A flat, mostly greasy surface with acids at its edge poses a double problem. A binder has to bury oily side chains against it, yet also answer its charges, and a residue that serves one need can spoil the other. The target here is UPF0122 protein DBX65_08035, from Eubacteriales, and the binder is a small helical protein of 85 residues.

Target sequence: MFEKNLEVGLLLDFYGDILPERRREMIELYYNDDLSLAEVAEQLGVTRQAVRETVKKTETELYFYEEKLGLLRRFTEAQTCAGRIRALCEAEKDCVSPALREAIDRLCDAVGAG

Starting binder: SLDLARRQIERALQFARRKLERIKENGGKPDRDDVEQFRFVREVVVNALAFRQFSPSGLSEEERRRDREAEAELNELLAEFLALQ

Predicted complex (target, then binder):
Amino acid sequence: MFEKNLEVGLLLDFYGDILPERRREMIELYYNDDLSLAEVAEQLGVTRQAVRETVKKTETELYFYEEKLGLLRRFTEAQTCAGRIRALCEAEKDCVSPALREAIDRLCDAVGAG
Amino acid sequence: SLDLARRQIERALQFARRKLERIKENGGKPDRDDVEQFRFVREVVVNALAFRQFSPSGLSEEERRRDREAEAELNELLAEFLALQ
Repeated sequence: MFEKNLEVGLLLDFYGDILPERRREMIELYYNDDLSLAEVAEQLGVTRQAVRETVKKTETELYFYEEKLGLLRRFTEAQTCAGRIRALCEAEKDCVSPALREAIDRLCDAVGAG
Repeated sequence: SLDLARRQIERALQFARRKLERIKENGGKPDRDDVEQFRFVREVVVNALAFRQFSPSGLSEEERRRDREAEAELNELLAEFLALQ
């Protein structure tokens, strides 16, 4: 009953580069290529159980990084806020000065630095 | 960035496609975890599309077309998921 989680795939975009190369390769085969545990095991020449254990450990590490750093959560919240601010600026465009719109536009562009 | 938002859309749609296929292959009904995952898929895609739509640099016509296609795919996948319930 081991299932993949979309959130883990999103966490790879923020934290994948800090994983050890072998574990990154394995978890990317599982999540990005969407291979089964058996398919990953066959491709890497290891047992299915070894893949299961390594993937579970790696998922735990990604959640640990997110618990400590919160990059995905911060990005998502900032993205949502930026979208709402832009929508309000569009709806009230007659009340928003060019300088304020430019400042908001710069903020929205910066939000995606994660 | 616009690239990160695009990757989020791609991951969410890929995830939804594969999850839907597996539910169908098993002849089963979606369970509560499946429902929560599709709610998350919708949230991820909608938020990312909204962010990209309001980019001050503007999107190219190709990017706008890809975004419209992604939104259409999301709606199709959600409709298929609801039909299984």

On the target, L6, L10, F14, F75, A82 and V111 supply the greasy ground, while E3, D13 and D34 supply negative charge. The starting binder lays two helices across this site. Helix 1 brings L4, R7, R11 and R18; helix 2 brings F40, F51 and F54. The structures and the binding effects below are all computed, and only experiments could confirm them. Each mutant is built on the incumbent, the best design so far.

## Mutant 1: L4→Y, V44→L, A48→R

In the starting binder, L4 on helix 1 packs against target D13, F14 and F75. On helix 2, V44 lightly touches L6 and L10, and A48 grazes Q79. The mutant underperforms in silico by a wide margin, so the incumbent stays. The model gives no trustworthy placement for the new side chains. All three are larger than the old ones, so crowding is a plausible cause.

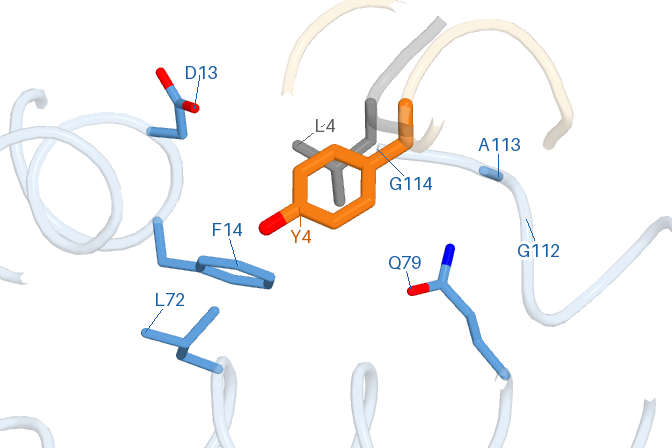
Close-up of L4→Y, with the old side chain in gray, the new one in orange and target residues, including D13, F14 and G112, in blue. Only one of the repeated predictions is pictured each time, with dashes for its possible hydrogen bonds; the text goes by what most predictions agree on, which may be fewer bonds.

## Mutant 2: R7→Q, R18→Y, F54→V

Two helix 1 arginines form salt bridges with the target, R7 with D13 and R18 with D34. On helix 2, F54 packs on R86 and bonds to it through its own backbone. Together, these edits are predicted to destabilize the complex severely, and the incumbent stands. No reliable new contacts can be read, but both arginine edits remove a positive charge that faces an acid, which probably costs binding.

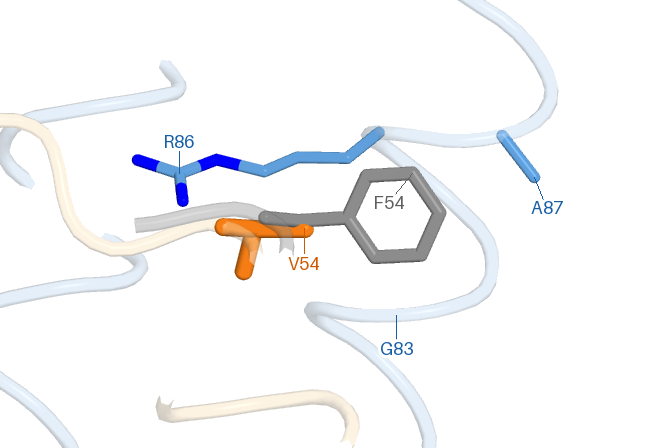
Close-up of F54→V beside target G83, R86 and A87.

## Mutant 3: R11→W, F40→M, F51→L

R11, in helix 1, is the busiest residue: it has a salt bridge with target D13, hydrogen bonds to N32 and the backbone of G9, and packing on L10. In helix 2, F40 covers L6, E7 and L10, while F51 covers Q79 and A82. This mutant comes out behind in the prediction, and the incumbent is kept. W11 now packs on L6, G9, L10 and Y31, M40 loses L10, and L51 shifts to C108. Tryptophan has no charge to offer D13, a likely part of the loss.

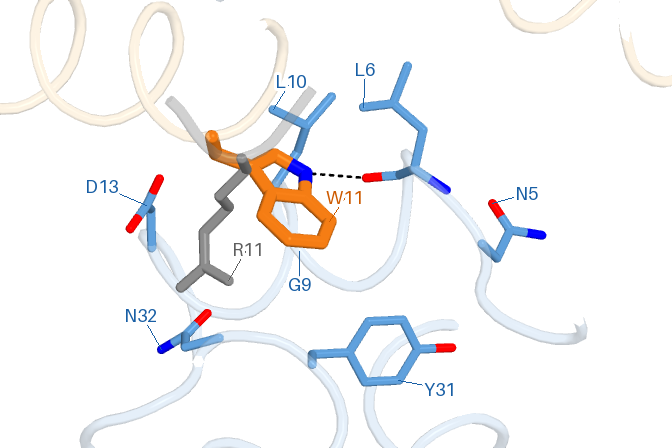
Close-up of R11→W among target L6, L10, D13, Y31 and N32.

## Mutant 4: Q37→D, S55→A, G58→L

All three positions lie in helix 2, at the margin of the interface. Q37 lightly touches target N5 and L6, S55 grazes R86, and G58 has no steady contact. With the edits in place, predicted affinity increases, and this mutant becomes the incumbent, carrying all three forward. L58 now brushes D109, and S1 gains packing on F75. D37, however, sits near the like-charged E3, and some older packing is lost, so the contacts do not clearly explain the gain.

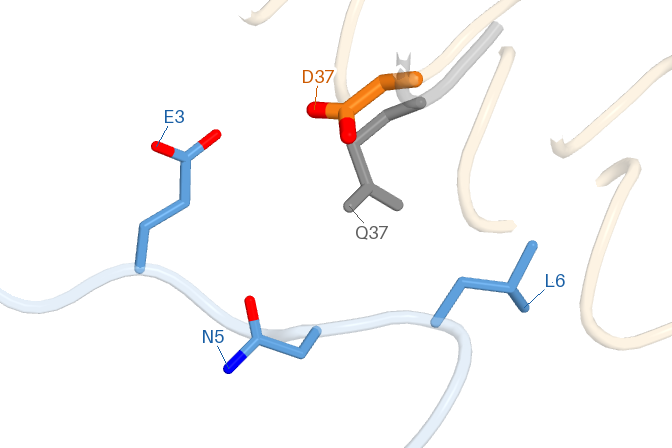
Close-up of Q37→D near target E3, N5 and L6.

## Mutant 5: N47→H, F51→I, L58→K

In the new incumbent, N47 lightly touches target T76, Q79 and T80. F51 now packs on F75, Q79, A82 and V111, and L58 brushes D109. The trio is expected to hurt binding badly, so the incumbent remains. The new pose is too uncertain to interpret. A lysine near D109 looks reasonable on charge alone, so the contacts leave the size of the drop unexplained.

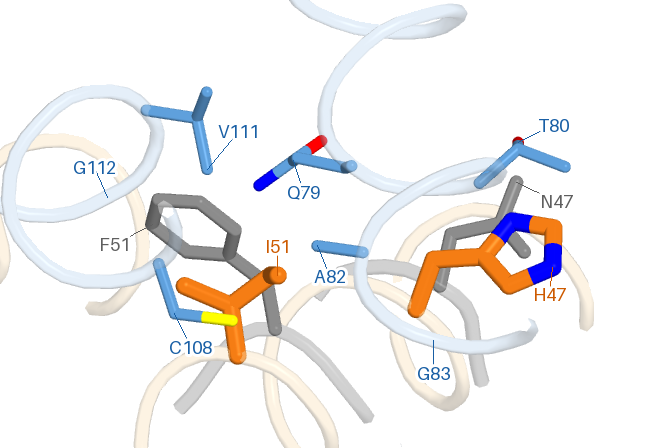
Close-up of F51→I and N47→H near target Q79, T80, A82 and V111.

## Mutant 6: L4→D, Q8→R, F51→W

L4 still packs on target D13, F14 and F75. One turn along, Q8 packs on L10 and F75 and hydrogen-bonds to Q79, while F51 fills its greasy patch in helix 2. Predicted affinity decreases sharply; the incumbent holds. Although the new contacts cannot be read with confidence, an aspartate at position 4 would put a negative charge beside greasy rings and another acid, D13, which is likely unfavorable.

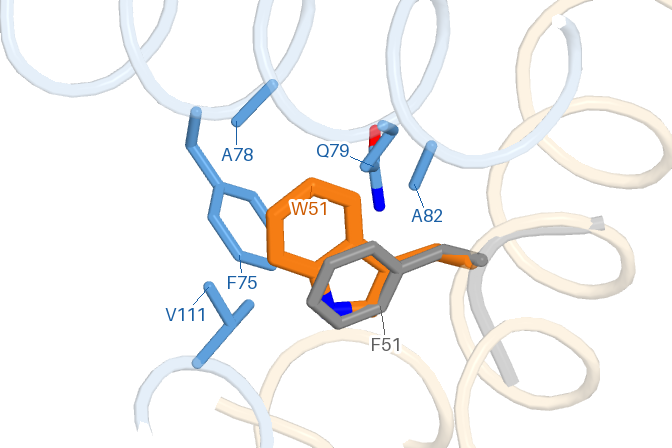
Close-up of F51→W, laid onto the earlier design's pose, near target F75, A78, Q79, A82 and V111.

## Mutant 7: L4→H, R18→L, R22→E

All of these edits fall on helix 1. L4 has its usual greasy contacts, R18 pairs with target D34 while lying close to the like-charged K4, and R22 forms a salt bridge with E3. The mutant falls far behind in the prediction, leaving the incumbent in place. Its pose is unreliable, but R22→E would swap an attraction to E3 for a repulsion, a probable contributor.

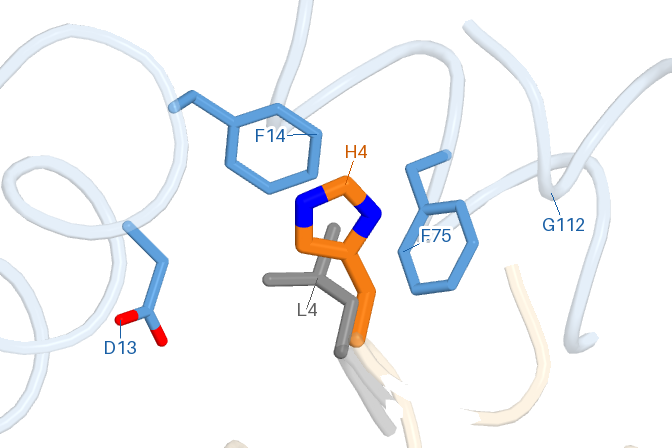
Close-up of L4→H near target D13, F14, F75 and G112.

## Mutant 8: L2→D, F54→A, L58→G

L2 lightly touches target G112, and L58 brushes D109. F54 now has a broad contact with A82, I85, R86, I104 and C108. In silico, the mutant is about level with the incumbent, which is retained. A54 keeps only R86, including a backbone hydrogen bond, and G58 loses its contact. The smaller side chains reach less of the target, yet the prediction hardly moves; the contacts do not say what compensates.

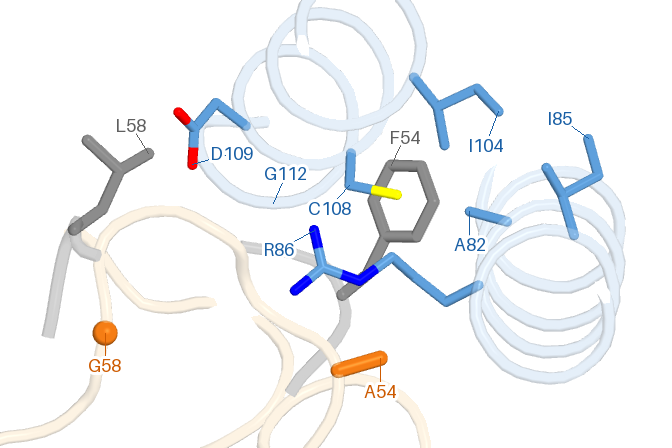
Close-up of F54→A and L58→G near target A82, R86, I104, C108 and D109.

## Mutant 9: R7→W, R11→E, D37→Y

R7 and R11 both form salt bridges with target D13, and R11 also hydrogen-bonds to N32 and the backbone of G9. D37 lies near E3, a like charge. This combination is predicted to destabilize the complex strongly, and the incumbent survives. The new side chains have no dependable placement. Still, glutamate at 11 would face D13 with the same charge, which probably repels.

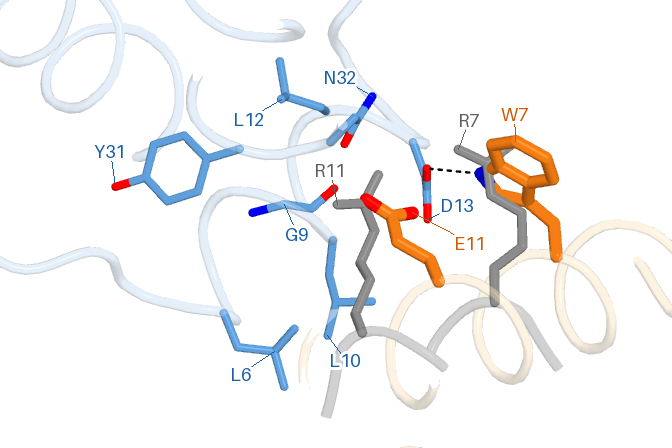
Close-up of R11→E and R7→W near target G9, L10, D13, Y31 and N32.

## Mutant 10: A50→G, F54→A, R66→A

A50 grazes target G83, F54 has its broad contact around R86, and R66, on helix 3, has no steady contact. Here the prediction favors the edits: the mutant outperforms the incumbent and replaces it, with all three changes carried forward. A54 keeps A82, R86 and C108 and bonds to R86 through its backbone, while L58 now packs on D109. That firmer greasy contact may help, but no single edit can be given the credit.

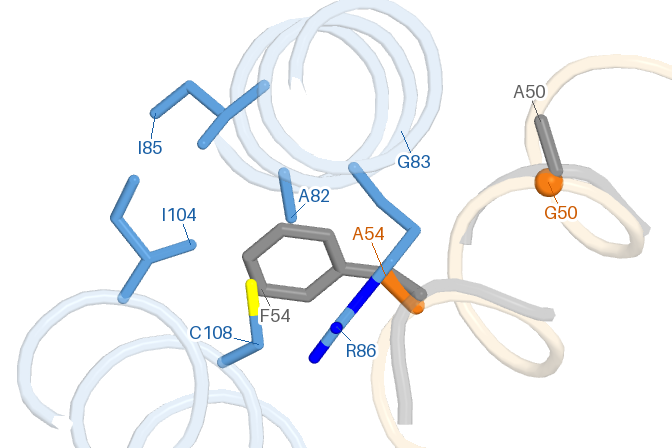
Close-up of F54→A and A50→G near target A82, G83, R86, I104 and C108.

## Mutant 11: K24→R, E61→P, E76→A

None of these residues, one on helix 1 and two on helix 3, has a steady contact with the target. The predicted effect is close to nil, and the incumbent is kept. The new residues touch nothing either, which fits the flat result.

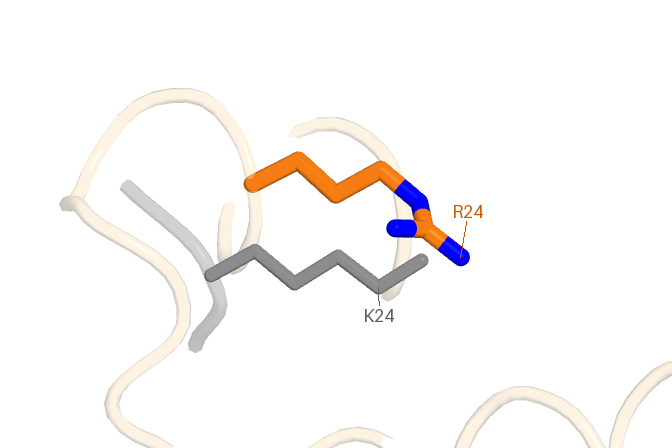
Close-up of K24→R, with no target residue close enough to be drawn.

## Mutant 12: L2→Q, R11→Q, N47→V

L2 packs on target G112 and pairs with it backbone to backbone. R11 holds D13, N32 and G9, and N47 lightly touches T76, Q79 and T80. Binding is expected to suffer greatly, so the incumbent stays. No confident new contacts emerge, but glutamine at 11 is polar without being charged, so it cannot replace the salt bridge to D13.

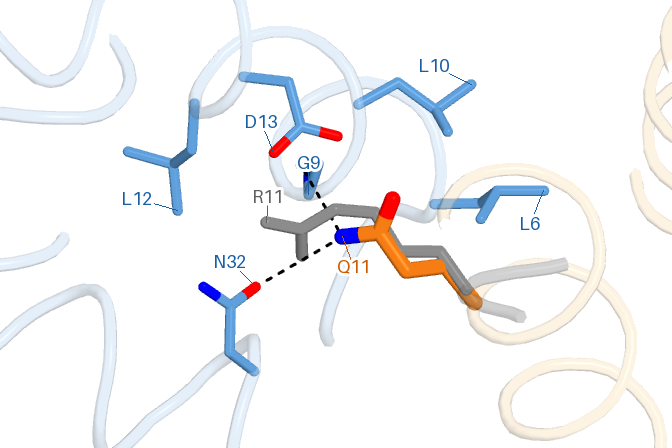
Close-up of R11→Q near target G9, L10, D13 and N32.

## Mutant 13: R32→K, P56→A, N75→D

R32 and P56 belong to helix 2 and N75 to helix 3; none has a steady contact with the target in the incumbent. The mutant comes out ahead in the prediction and becomes the incumbent, keeping all three edits. The replacements do not touch the target either, so the contacts offer no reason for the gain.

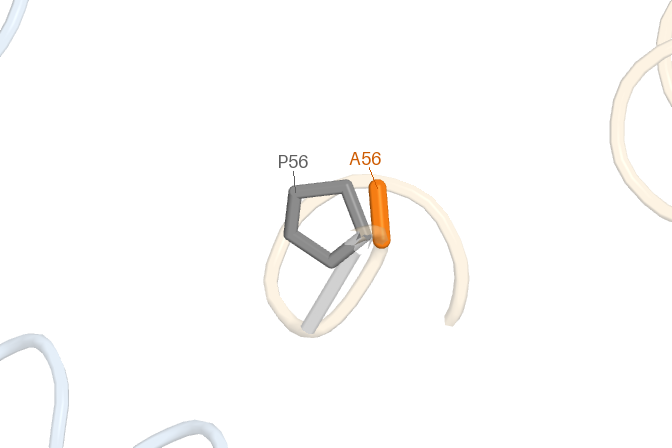
Close-up of P56→A, with no target residue close enough to be drawn.

## Mutant 14: Q14→W, R22→E, L58→Y

Q14 grazes target D34, R22 packs on F2, and L58 now packs on D109, G112 and A113. The set is predicted to weaken the complex, and the incumbent remains. W14 gains F2, K4 and a hydrogen bond to D34, and E22 bonds to the backbone of F2. But Y58 keeps only D109, while N47 and F51 lose contacts elsewhere. The gains at one end apparently do not repay the losses at the other.

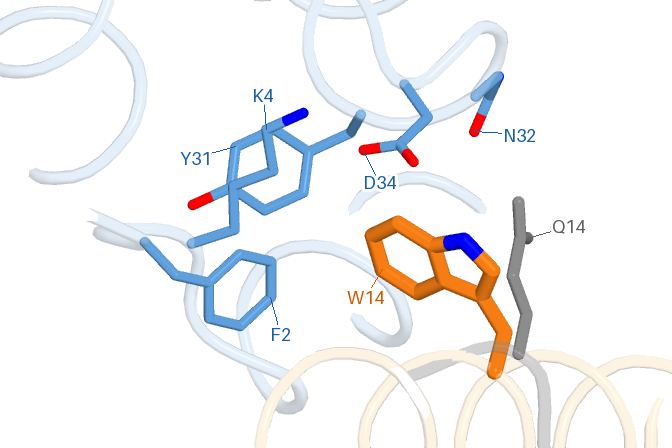
Close-up of Q14→W near target F2, K4, N32 and D34.

## Mutant 15: L4→I, R11→L, R18→K

The three helix 1 residues have familiar roles: L4 packs on target D13, F14 and F75, R11 holds D13, N32 and G9, and R18 pairs with D34. Predicted affinity drops steeply, so the incumbent is unchanged. This time the new contacts are readable. I4 keeps all three partners and K18 keeps its salt bridge, but L11 has only greasy packing on L6, G9 and L10. The lost polar and charged bonds at 11 are the likeliest cause.

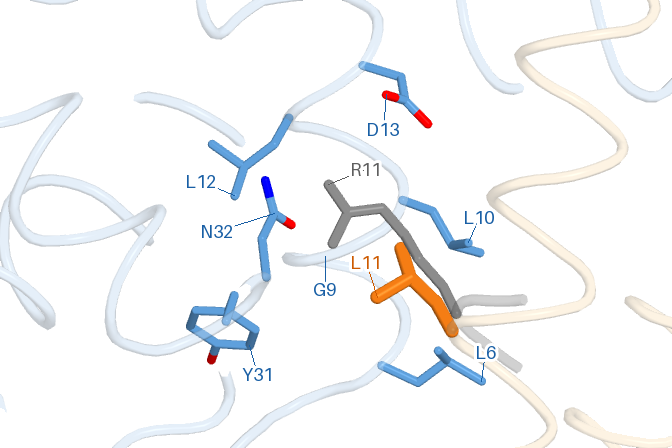
Close-up of R11→L near target L6, G9, L10, D13 and N32.

## Mutant 16: A5→L, R7→L, L58→M

A5 grazes target F75 and Q79, R7 packs on D13 and forms a salt bridge with it, and L58 covers D109, G112 and A113. The mutant lags far behind in silico, and the incumbent is retained. Its contacts cannot be trusted, though leucine at 7 would leave D13 without one of its positive partners.

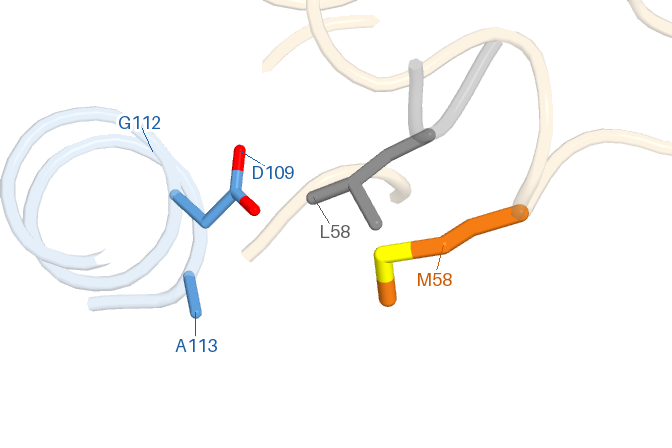
Close-up of L58→M near target D109, G112 and A113.

## Mutant 17: F15→L, R22→F, V44→F

F15 packs on target F2 and L6, R22 packs on F2, and V44 lightly touches L6 and L10. These edits are together expected to hurt binding severely, and the incumbent stands. No dependable pose shows why; phenylalanine at 44 may simply be too bulky for a spot that valine only brushes.

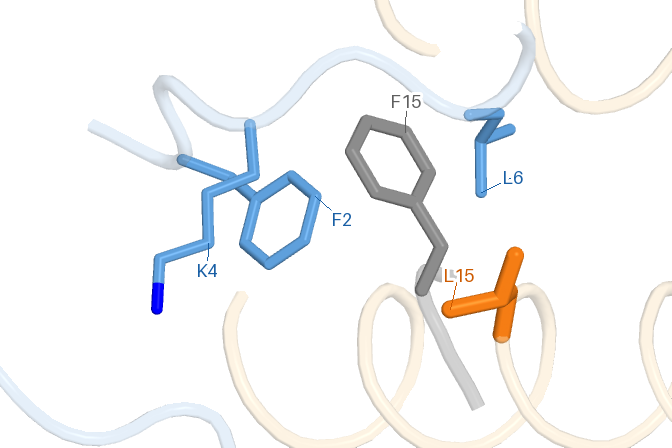
Close-up of F15→L near target F2, K4 and L6.

## What this target wants from a binder

The best design overall is mutant 13, which carries the edits of mutants 4, 10 and 13 and is predicted to bind far better than the starting binder.

Final binder: SLDLARRQIERALQFARRKLERIKENGGKPDKDDVEDFRFVREVVVNALGFRQAAASLLSEEERRADREAEAELDELLAEFLALQ

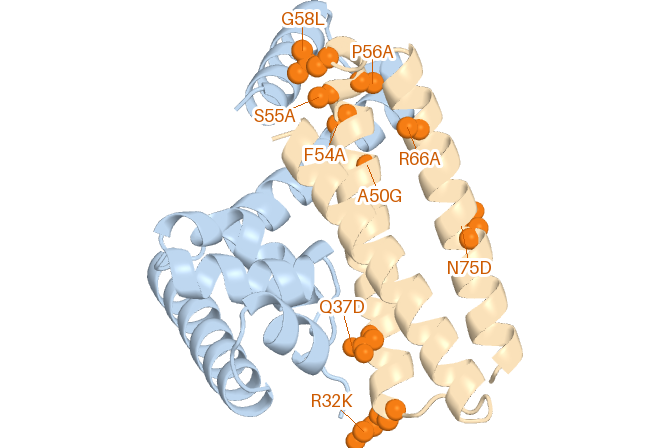
The whole final complex, with the target in pale blue, the binder in pale orange and the side chains that differ from the start as orange spheres.

The predictions favor a positive edge beside a greasy core. Arginine at 7 and 11 answers target D13, and every uncharged or acidic replacement there sits in a losing mutant. Arginine at 18 answers D34; lysine keeps that bond but was tried only alongside the loss of R11. R22 lies near E3 and F2, and neither glutamate nor phenylalanine did well in its place.

For the core, the predictions favor leucine at 4, against F14 and F75, and phenylalanine at 51, against F75, A82 and V111. Other greasy side chains at these positions also sat in losing mutants, so greasiness alone may not be enough. Leucine at 58 suits the patch around D109, G112 and A113, though glycine was roughly tolerated in one combination. Asparagine at 47 hydrogen-bonds to Q79 and T80, and neither histidine nor valine held up there. Position 54 accepts a small alanine, which still bonds to R86 through its backbone.

What to avoid is acid facing D13, lost arginines along helix 1, and added bulk where V44 only brushes the target. These lessons keep some doubt, because the edits always came in threes. Changes away from the interface can also shift the prediction, as mutant 13 shows, for reasons the contacts do not reveal.